Biochemist: What is the target?

Structural biologist: An MpsC family protein of a Na-translocating system from Oceanospirillales, possibly just one domain of it. The binder is a 64-residue minibinder.

Biochemist: Here is the target sequence: MSSIGEFKQELIKDYNVINNKVFGIGAVRQRVEIHDEKLVIIAENKRVPSLSYLKAIDNHTGELANHYLVQGLKKELLDVLTTKYNFDVNAIFKDYDVKAELSCTVIILKKHVHEYLMS

And the starting binder: SNPELKRKLKEQKEKLREAIKAGPEEGEKTKPEVVLALLKMIQERPFDEESEADAKELIKVIHQ

Predicted complex (target, then binder):
């Protein structure tokens, strides 16, 4: 059994690895909140320059690229949550505020988080 | 400018153009794959007029 603090730190590491893999840049100042069956990750993510450039050339294609990147992130995150943490994931939501450069990821599990963290 | 880099970039563009034209048929890249390959091409180049023209050309092929 790991402490909640140790779990949060490990999840932050995994999240950052996934962000680097998918977006080519990492996140900073990540925070993990636990609320019953919900994991909430708030992070600072710099804008991806190539994505911003593509959106300026053709917004539709840029939005498609963004959508596919987010789907890739969710797939990678789901894989880690199920294989490394043995969590039963119900849903993953992700959104990004370009102006604030903040991302929010909400992971809904089938059980309360503490039930998974008990040894 | 680096002639070998320019040759590689030209080859990269042409490979992507051919993949887009082939479509999602057997052995070809899917639409998500070609869109993300375009993004990677943009990421690997300076944001100049030549790169923008190349991107616009490929965008047209993606959506035709």
């Amino acid at each position: 059994m790991s402490s909640i603090g140790e779990f949060k730190q490990e999840l932050i590491k995994d999240y950052n690895v996934i962000n680097n893999k998918v977006f080519g840049i990492g996140a900073v100042r990540q925070r993990v909140e636990i609320h019953d069956e919900k994991l909430v990750i708030i992070a600072e993510n710099k804008r991806v320059p190539s994505l911003s450039y593509l959106k300026a050339i053709d917004n539709h294609t840029g939005e498609l690229a963004n959508h596919y990147l987010v789907q890739g992130l969710k797939k990678e995150l789901l894989d880690v949550l199920t294989t490394k943490y043995n969590f039963d994931v119900n849903a993953i939501f992700k959104d990004y505020d370009v102006k604030a450069e903040l991302s929010c990821t909400v992971i809904i599990l089938k059980k309360h988080v503490h039930e998974y963290l008990m040894s | 400018s680096n002639p070998e880099l320019k040759r590689k970039l030209k080859e990269q563009k042409e490979k992507l153009r051919e993949a887009i034209k082939a479509g999602p048929e057997e052995g070809e890249k899917t639409k998500p794959e070609v869109v993300l390959a375009l993004l990677k091409m943009i990421q690997e180049r300076p944001f100049d007029e030549e790169s923008e023209a190349d991107a616009k050309e490929l965008i047209k092929v993606i959506h035709q």

Where do they meet?

Structural biologist: On a mostly helical stretch of the target, from S50 to Q71. The binder's second helix lies against target L51, L54, L64, A65, Y68 and L69, the following loop meets Y53, and the third helix covers I57, D58 and T61. All structures and binding changes here are computed, and none is measured.

Biochemist: If the starting binder acquires I59V, which way would binding move?

Structural biologist: Sharply downward, the prediction says. Binder I59 rests against target D58 and T61, while the valine mutant cannot be placed reliably. Valine is one carbon shorter, so it may leave this part of the third helix poorly supported.

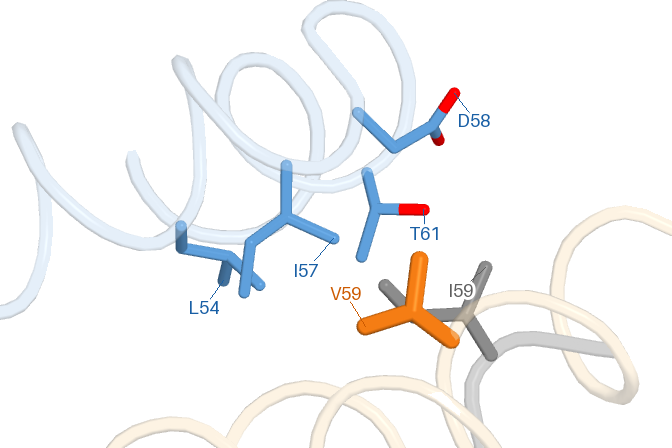
I59V beside target L54, I57, D58 and T61, with the old side chain gray, the new one orange and target residues blue. Each close-up shows one of several predicted models, with close polar atoms joined by dashes; some don't hold up in repeat predictions, and the text doesn't count them.

Biochemist: Should D48V be considered a gain-of-binding mutation?

Structural biologist: No, it is predicted to lose binding. In the binder's loop, D48 makes a backbone hydrogen bond to target Y53. Valine makes no lasting contact, and neighboring F47 loses target P49. Since the bond uses the backbone, the side chain presumably acts through loop shape.

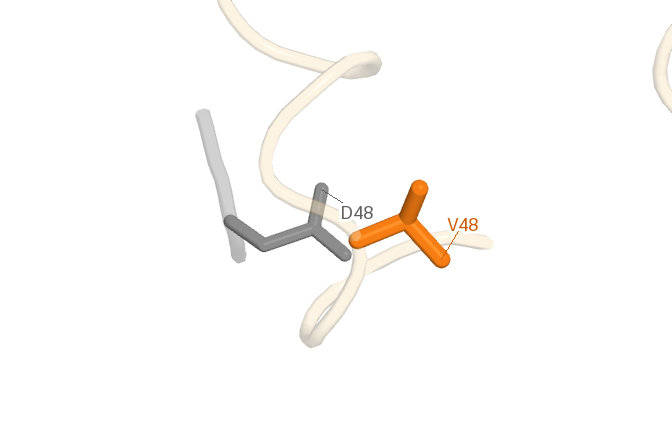
D48V, with the old binder laid onto the new pose and no target residue close enough to draw.

Biochemist: Would V61L mature affinity?

Structural biologist: Yes, predicted affinity rises, and this mutant becomes the current lead. Neither residue at binder position 61 steadily touches the target, so contacts don't explain it. Leucine generally suits a helix better than valine and might steady the third one.

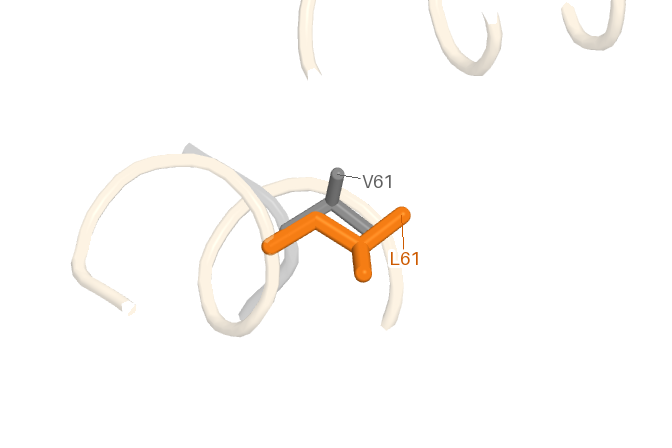
V61L, with no target residue close enough to draw.

Biochemist: Suppose the current lead takes L36F, F47Y and E52Y. Where does binding go?

Structural biologist: Far down in the model. Binder L36 contacts target A65, Y68 and L69, but phenylalanine keeps only L69. Y47 retains target Y53 without P49, and Y52 stays against I57. Binder I59 gains target L54 and I57, yet L39 loses L51 and the D48 hydrogen bond disappears. The added bulk may unsettle the fit, though no one mutation can be blamed.

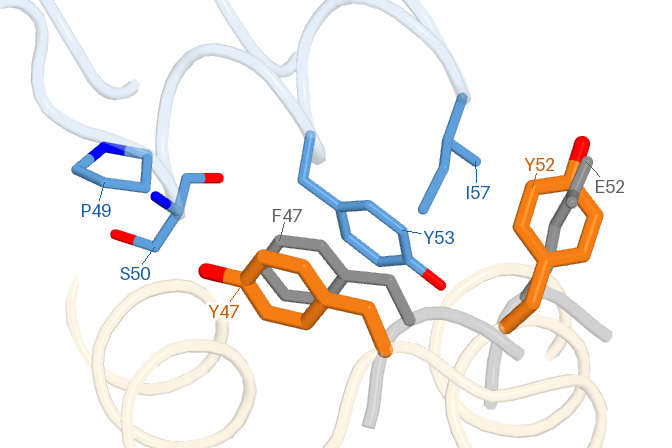
F47Y and E52Y near target P49, S50, Y53 and I57.

Biochemist: Does a mutant with V35F, L36V and H63T gain binding?

Structural biologist: No, a large loss is predicted, with no dependable binding arrangement. Binder V35 and L36 had covered the target patch from L64 to L69, and H63 had hydrogen-bonded to T61. Enlarging one residue while shrinking its neighbor could spoil that fit, and threonine may be too short to replace histidine.

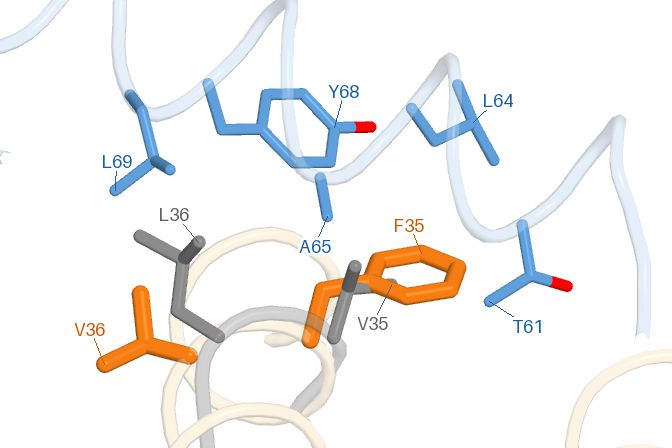
V35F and L36V, laid onto the earlier design's pose, near target T61, L64, A65, Y68 and L69.

Biochemist: Would P32L, L36H and L39E together mature affinity?

Structural biologist: No, they erode predicted affinity. Binder position 32 trades target Y68 for a graze of L64, and H36 keeps only Y68. E39 hydrogen-bonds to target S50 and contacts A65 and L69, but loses leucine's hold on L51 and L54. Binder V35 shifts from Y68 to T61 and the loop loses contacts, while L38 reaches target L54 and K40 bonds to V22's backbone. The new contacts may not repay the cost of putting a charge among leucines.

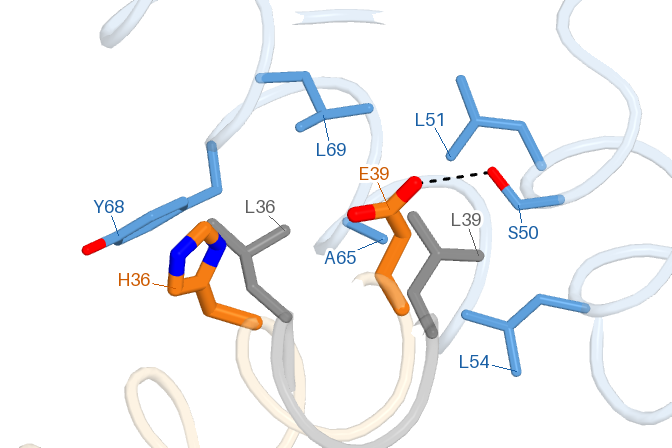
L39E and L36H among target S50, L51, L54, A65, Y68 and L69.

Biochemist: Which way would L39H, F47Y and I59L move binding?

Structural biologist: Steeply downward, by prediction, leaving the binder's position uncertain. In the current lead, L39 sits among target S50, L51, L54 and L69, F47 meets P49 and Y53, and I59 touches D58. Polar histidine seems ill suited to the leucine cluster, but the other mutations could contribute.

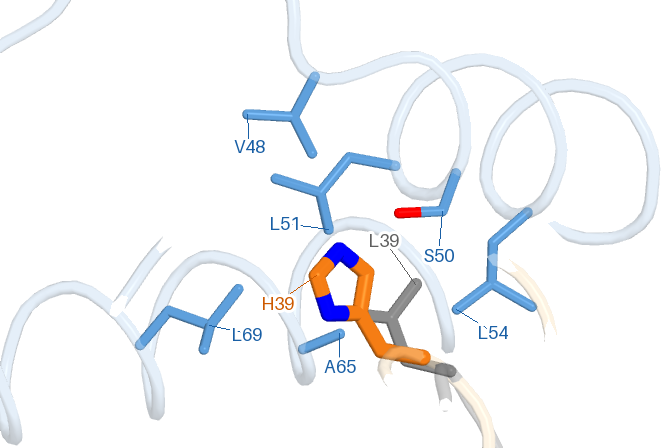
L39H among target V48, S50, L51, L54, A65 and L69.

Biochemist: Is the combination of L39D, Q43N and D48L a gain-of-binding mutant?

Structural biologist: No, computed binding falls heavily, and no convincing complex emerges. Aspartate would bring a short, charged side chain to the target's leucines. The mutant also shortens binder Q43, which touched target S50, and replaces the loop residue bonded to Y53, so the causes can't be separated.

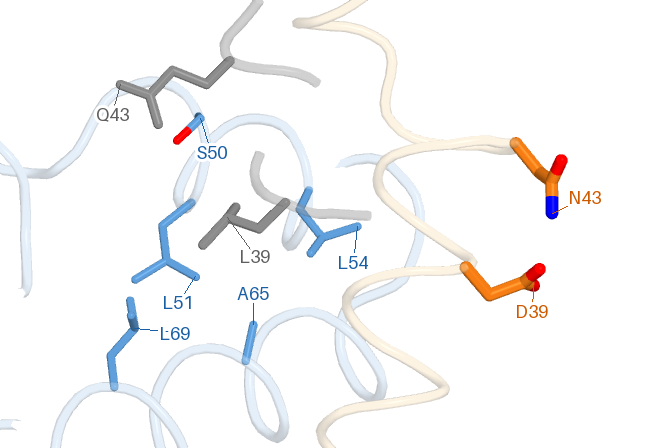
L39D and Q43N, laid onto the earlier design's pose, near target S50, L51, L54, A65 and L69.

Biochemist: Would D48E count as affinity-maturing?

Structural biologist: No, modelled affinity declines. As with valine, the backbone bond to target Y53 goes, along with binder F47's contact with P49. Keeping the charge is not enough, which suggests that aspartate's particular geometry suits this loop.

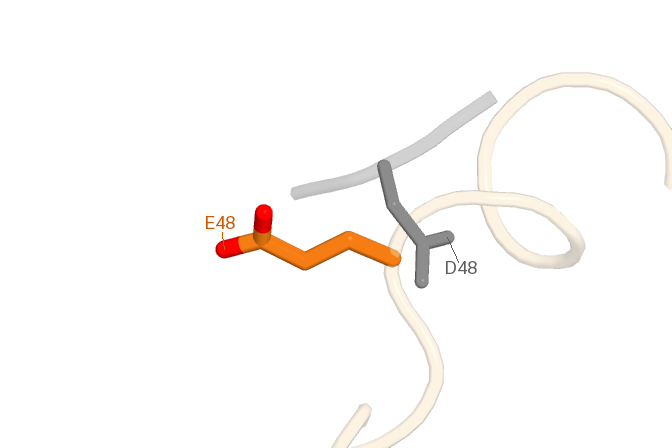
D48E, with no target residue close enough to draw.

Biochemist: If the current lead acquires R7K, E25K and P32K, where does binding head?

Structural biologist: Upward in the prediction, and all three are carried forward. Binder positions 7 and 25 stay clear of the target, while K32 lies against target Y68 as proline did. Binder E52 gains a hydrogen bond to target Y53, and H63 meets H60. Meanwhile L36 loses A65, F47 loses P49 and the D48 bond disappears, so those contacts look dispensable here. Lysine's long chain can suit an aromatic face, but the credit belongs to the set.

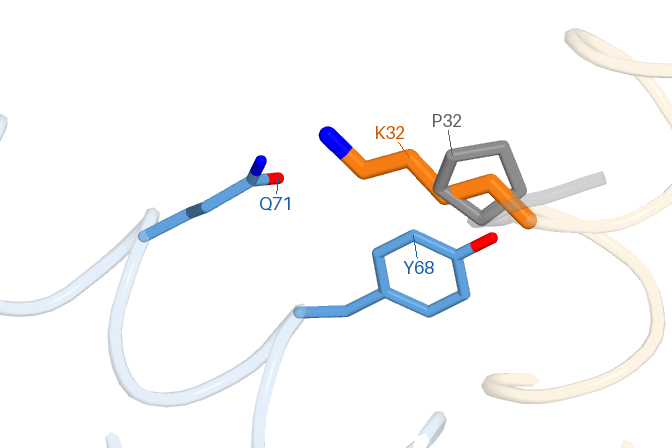
P32K beside target Y68 and Q71.

Biochemist: Should Q43F be considered a gain of binding?

Structural biologist: No, the predicted loss is large. Binder Q43 only brushes target S50, yet with phenylalanine the model finds no trustworthy placement. Perhaps a rigid ring is too bulky or too nonpolar for this edge.

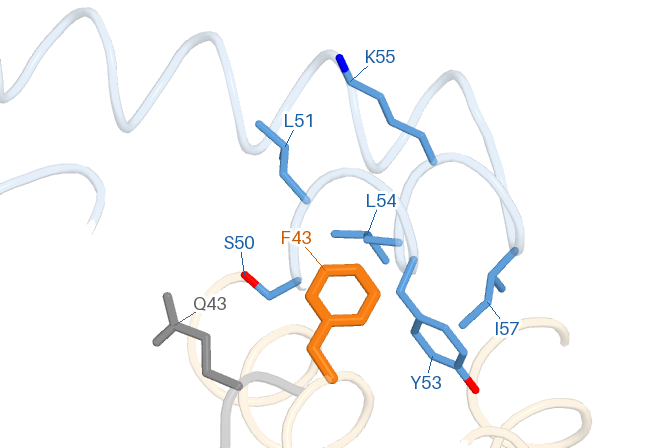
Q43F, laid onto the earlier design's pose, near target S50, L51, Y53, L54, K55 and I57.

Biochemist: Would K31Y, L39W and E52M mature affinity?

Structural biologist: No, expected affinity drops severely. Y31 gives up lysine's light touch on target L64 and Y68. W39 reaches target F23 and hydrogen-bonds to S50, keeping L51 and L69 but losing L54. M52 contacts target Y53 and I57 without glutamate's hydrogen bond. Binder Q43 and H63 gain bonds to target F23's backbone and D58, and I59 meets I57. Despite those additions, tryptophan may be oversized for its pocket.

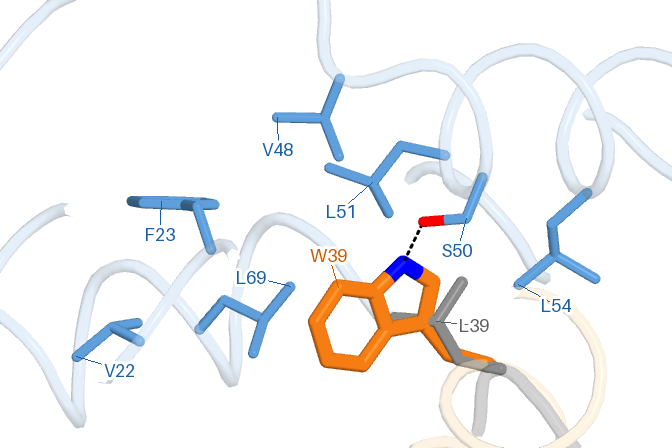
L39W among target V22, F23, V48, S50, L51, L54 and L69.

Biochemist: Which direction would binding take with L36R?

Structural biologist: Downward, according to the model. Leucine nestles against target Y68 and L69, whereas arginine offers just a hydrogen bond to Y68's backbone. Here nonpolar contact appears to be worth more than that bond.

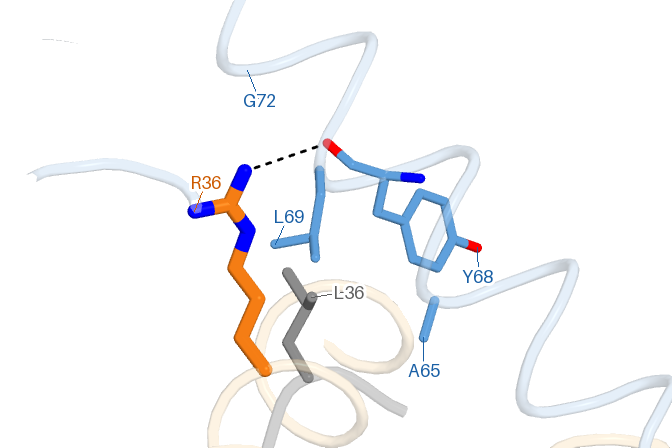
L36R near target A65, Y68, L69 and G72.

Biochemist: Is K31F a gain-of-binding mutation?

Structural biologist: No, it loses predicted binding. Binder K31 skims target L64 and Y68, and phenylalanine, like tyrosine earlier, holds neither. A flexible side chain may reach this rim more easily than a ring.

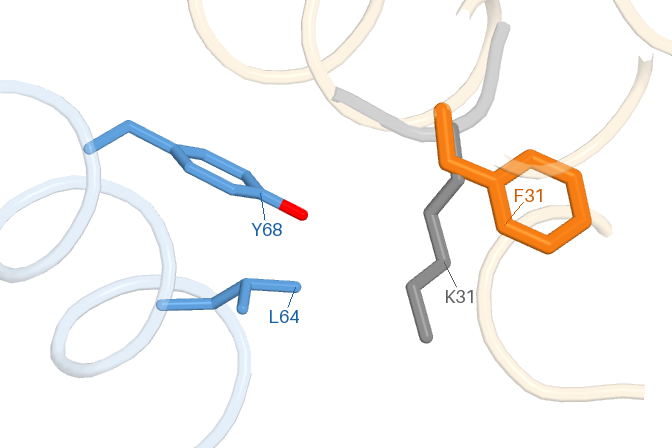
K31F near target L64 and Y68.

Biochemist: Would K32M, L36G and L39W be affinity-maturing?

Structural biologist: No, predicted affinity plunges, and the binding orientation becomes unclear. Binder K32 and L36 both met target Y68, while L36 and L39 shared L69. Glycine removes a side chain and tends to weaken helices, and tryptophan may crowd the leucine cluster. Methionine's share is unknown.

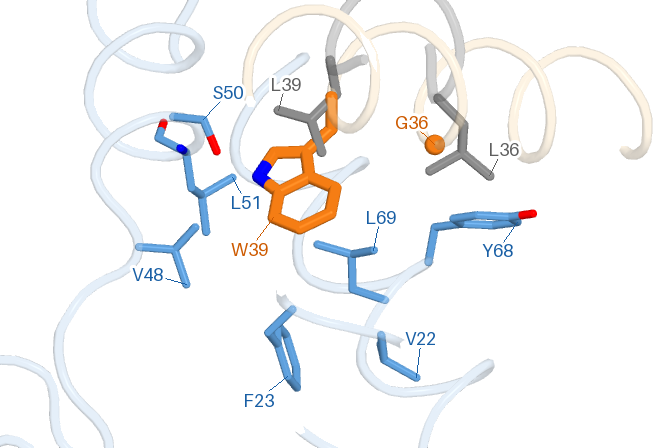
L39W and L36G near target V22, F23, V48, S50, L51, Y68 and L69.

Biochemist: With G27A, K32P and H63N, which way does binding move?

Structural biologist: Probably nowhere; the prediction stays about level, so the current lead stands. Binder position 27 remains away from the target, and the restored proline meets Y68. N63 loses target H60 but hydrogen-bonds to D58 as well as T61. Unless the effects cancel, lysine at 32 is not essential.

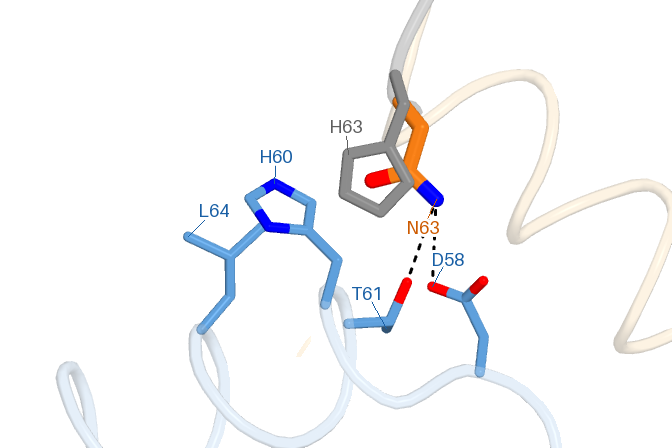
H63N beside target D58, H60, T61 and L64.

Biochemist: Should H63Y be called a gain of binding?

Structural biologist: No, it is predicted to be roughly neutral and is not kept. Like histidine, tyrosine contacts target H60 and hydrogen-bonds to T61. Both it and binder V35 also settle against T61, without evident benefit. This end of the helix seems tolerant of different hydrogen-bonding side chains.

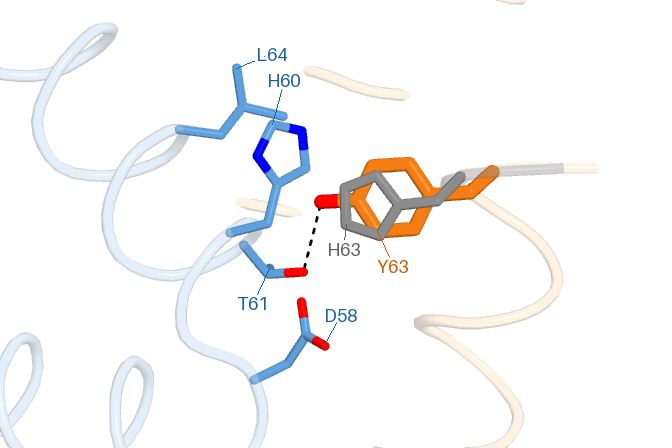
H63Y beside target D58, H60, T61 and L64.

Biochemist: Would I20K, V35I and R45Y mature affinity?

Structural biologist: Yes, computed affinity improves, making this the current lead. Isoleucine keeps valine's contacts with target L64, A65 and Y68 and adds T61. Binder positions 20 and 45 have no stable target contact before or after. The extra carbon plausibly fills space, though V35I is never tried alone.

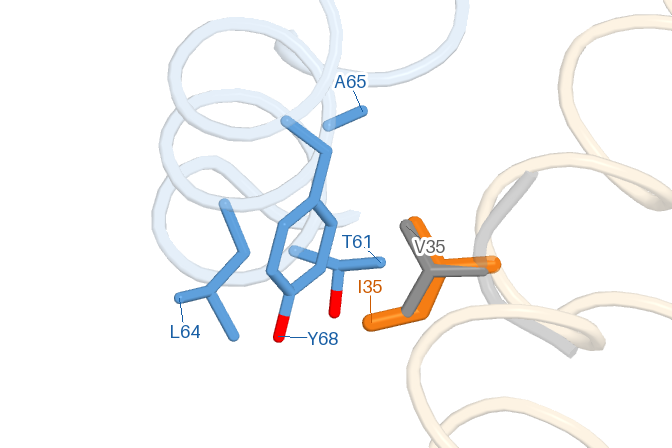
V35I against target T61, L64, A65 and Y68.

Biochemist: Which design is best overall?

Structural biologist: That one, carrying R7K, I20K, E25K, P32K, V35I, R45Y and V61L. It is predicted to bind far better than the start, with a confidently modelled interface.

Its sequence is: SNPELKKKLKEQKEKLREAKKAGPKEGEKTKKEVILALLKMIQEYPFDEESEADAKELIKLIHQ

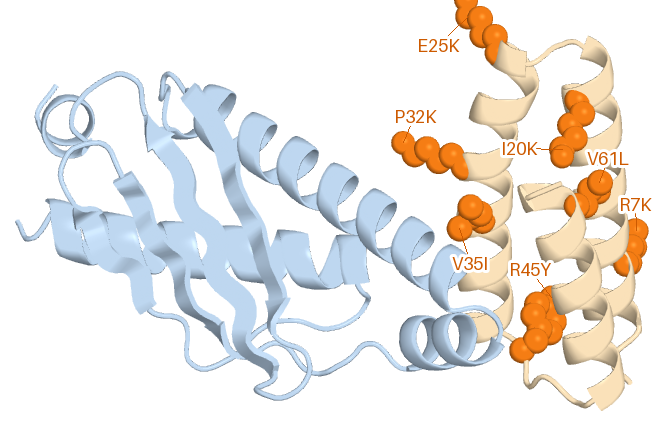
The whole final complex, with the target pale blue, the binder pale orange and side chains that differ from the start as orange spheres.

Biochemist: So what does this target want from a binder?

Structural biologist: The predictions favor medium-sized aliphatic side chains along the binder's second helix. I35 covers target T61, L64, A65 and Y68, L36 meets Y68, and L39 fills the space among S50, L51, L54 and L69. Binder L38 and I42 add to the hold on L54, though neither is varied, and lysine or proline at 32 can flank Y68.

Beyond that helix, they favor binder F47 against target Y53, aspartate at 48, E52 and K56 alongside target I57, and isoleucine at 59 against D58 and T61. Position 63 seems to want a hydrogen bond to target T61, which histidine, asparagine and tyrosine all supply.

They argue against phenylalanine at binder 31 or 43, arginine at 36, valine or glutamate at 48, and valine at 59. Polar or bulky replacements for L39 also fare badly, although always alongside other mutations. Overall, the predictions reward a close nonpolar fit more than added bulk or extra hydrogen bonds.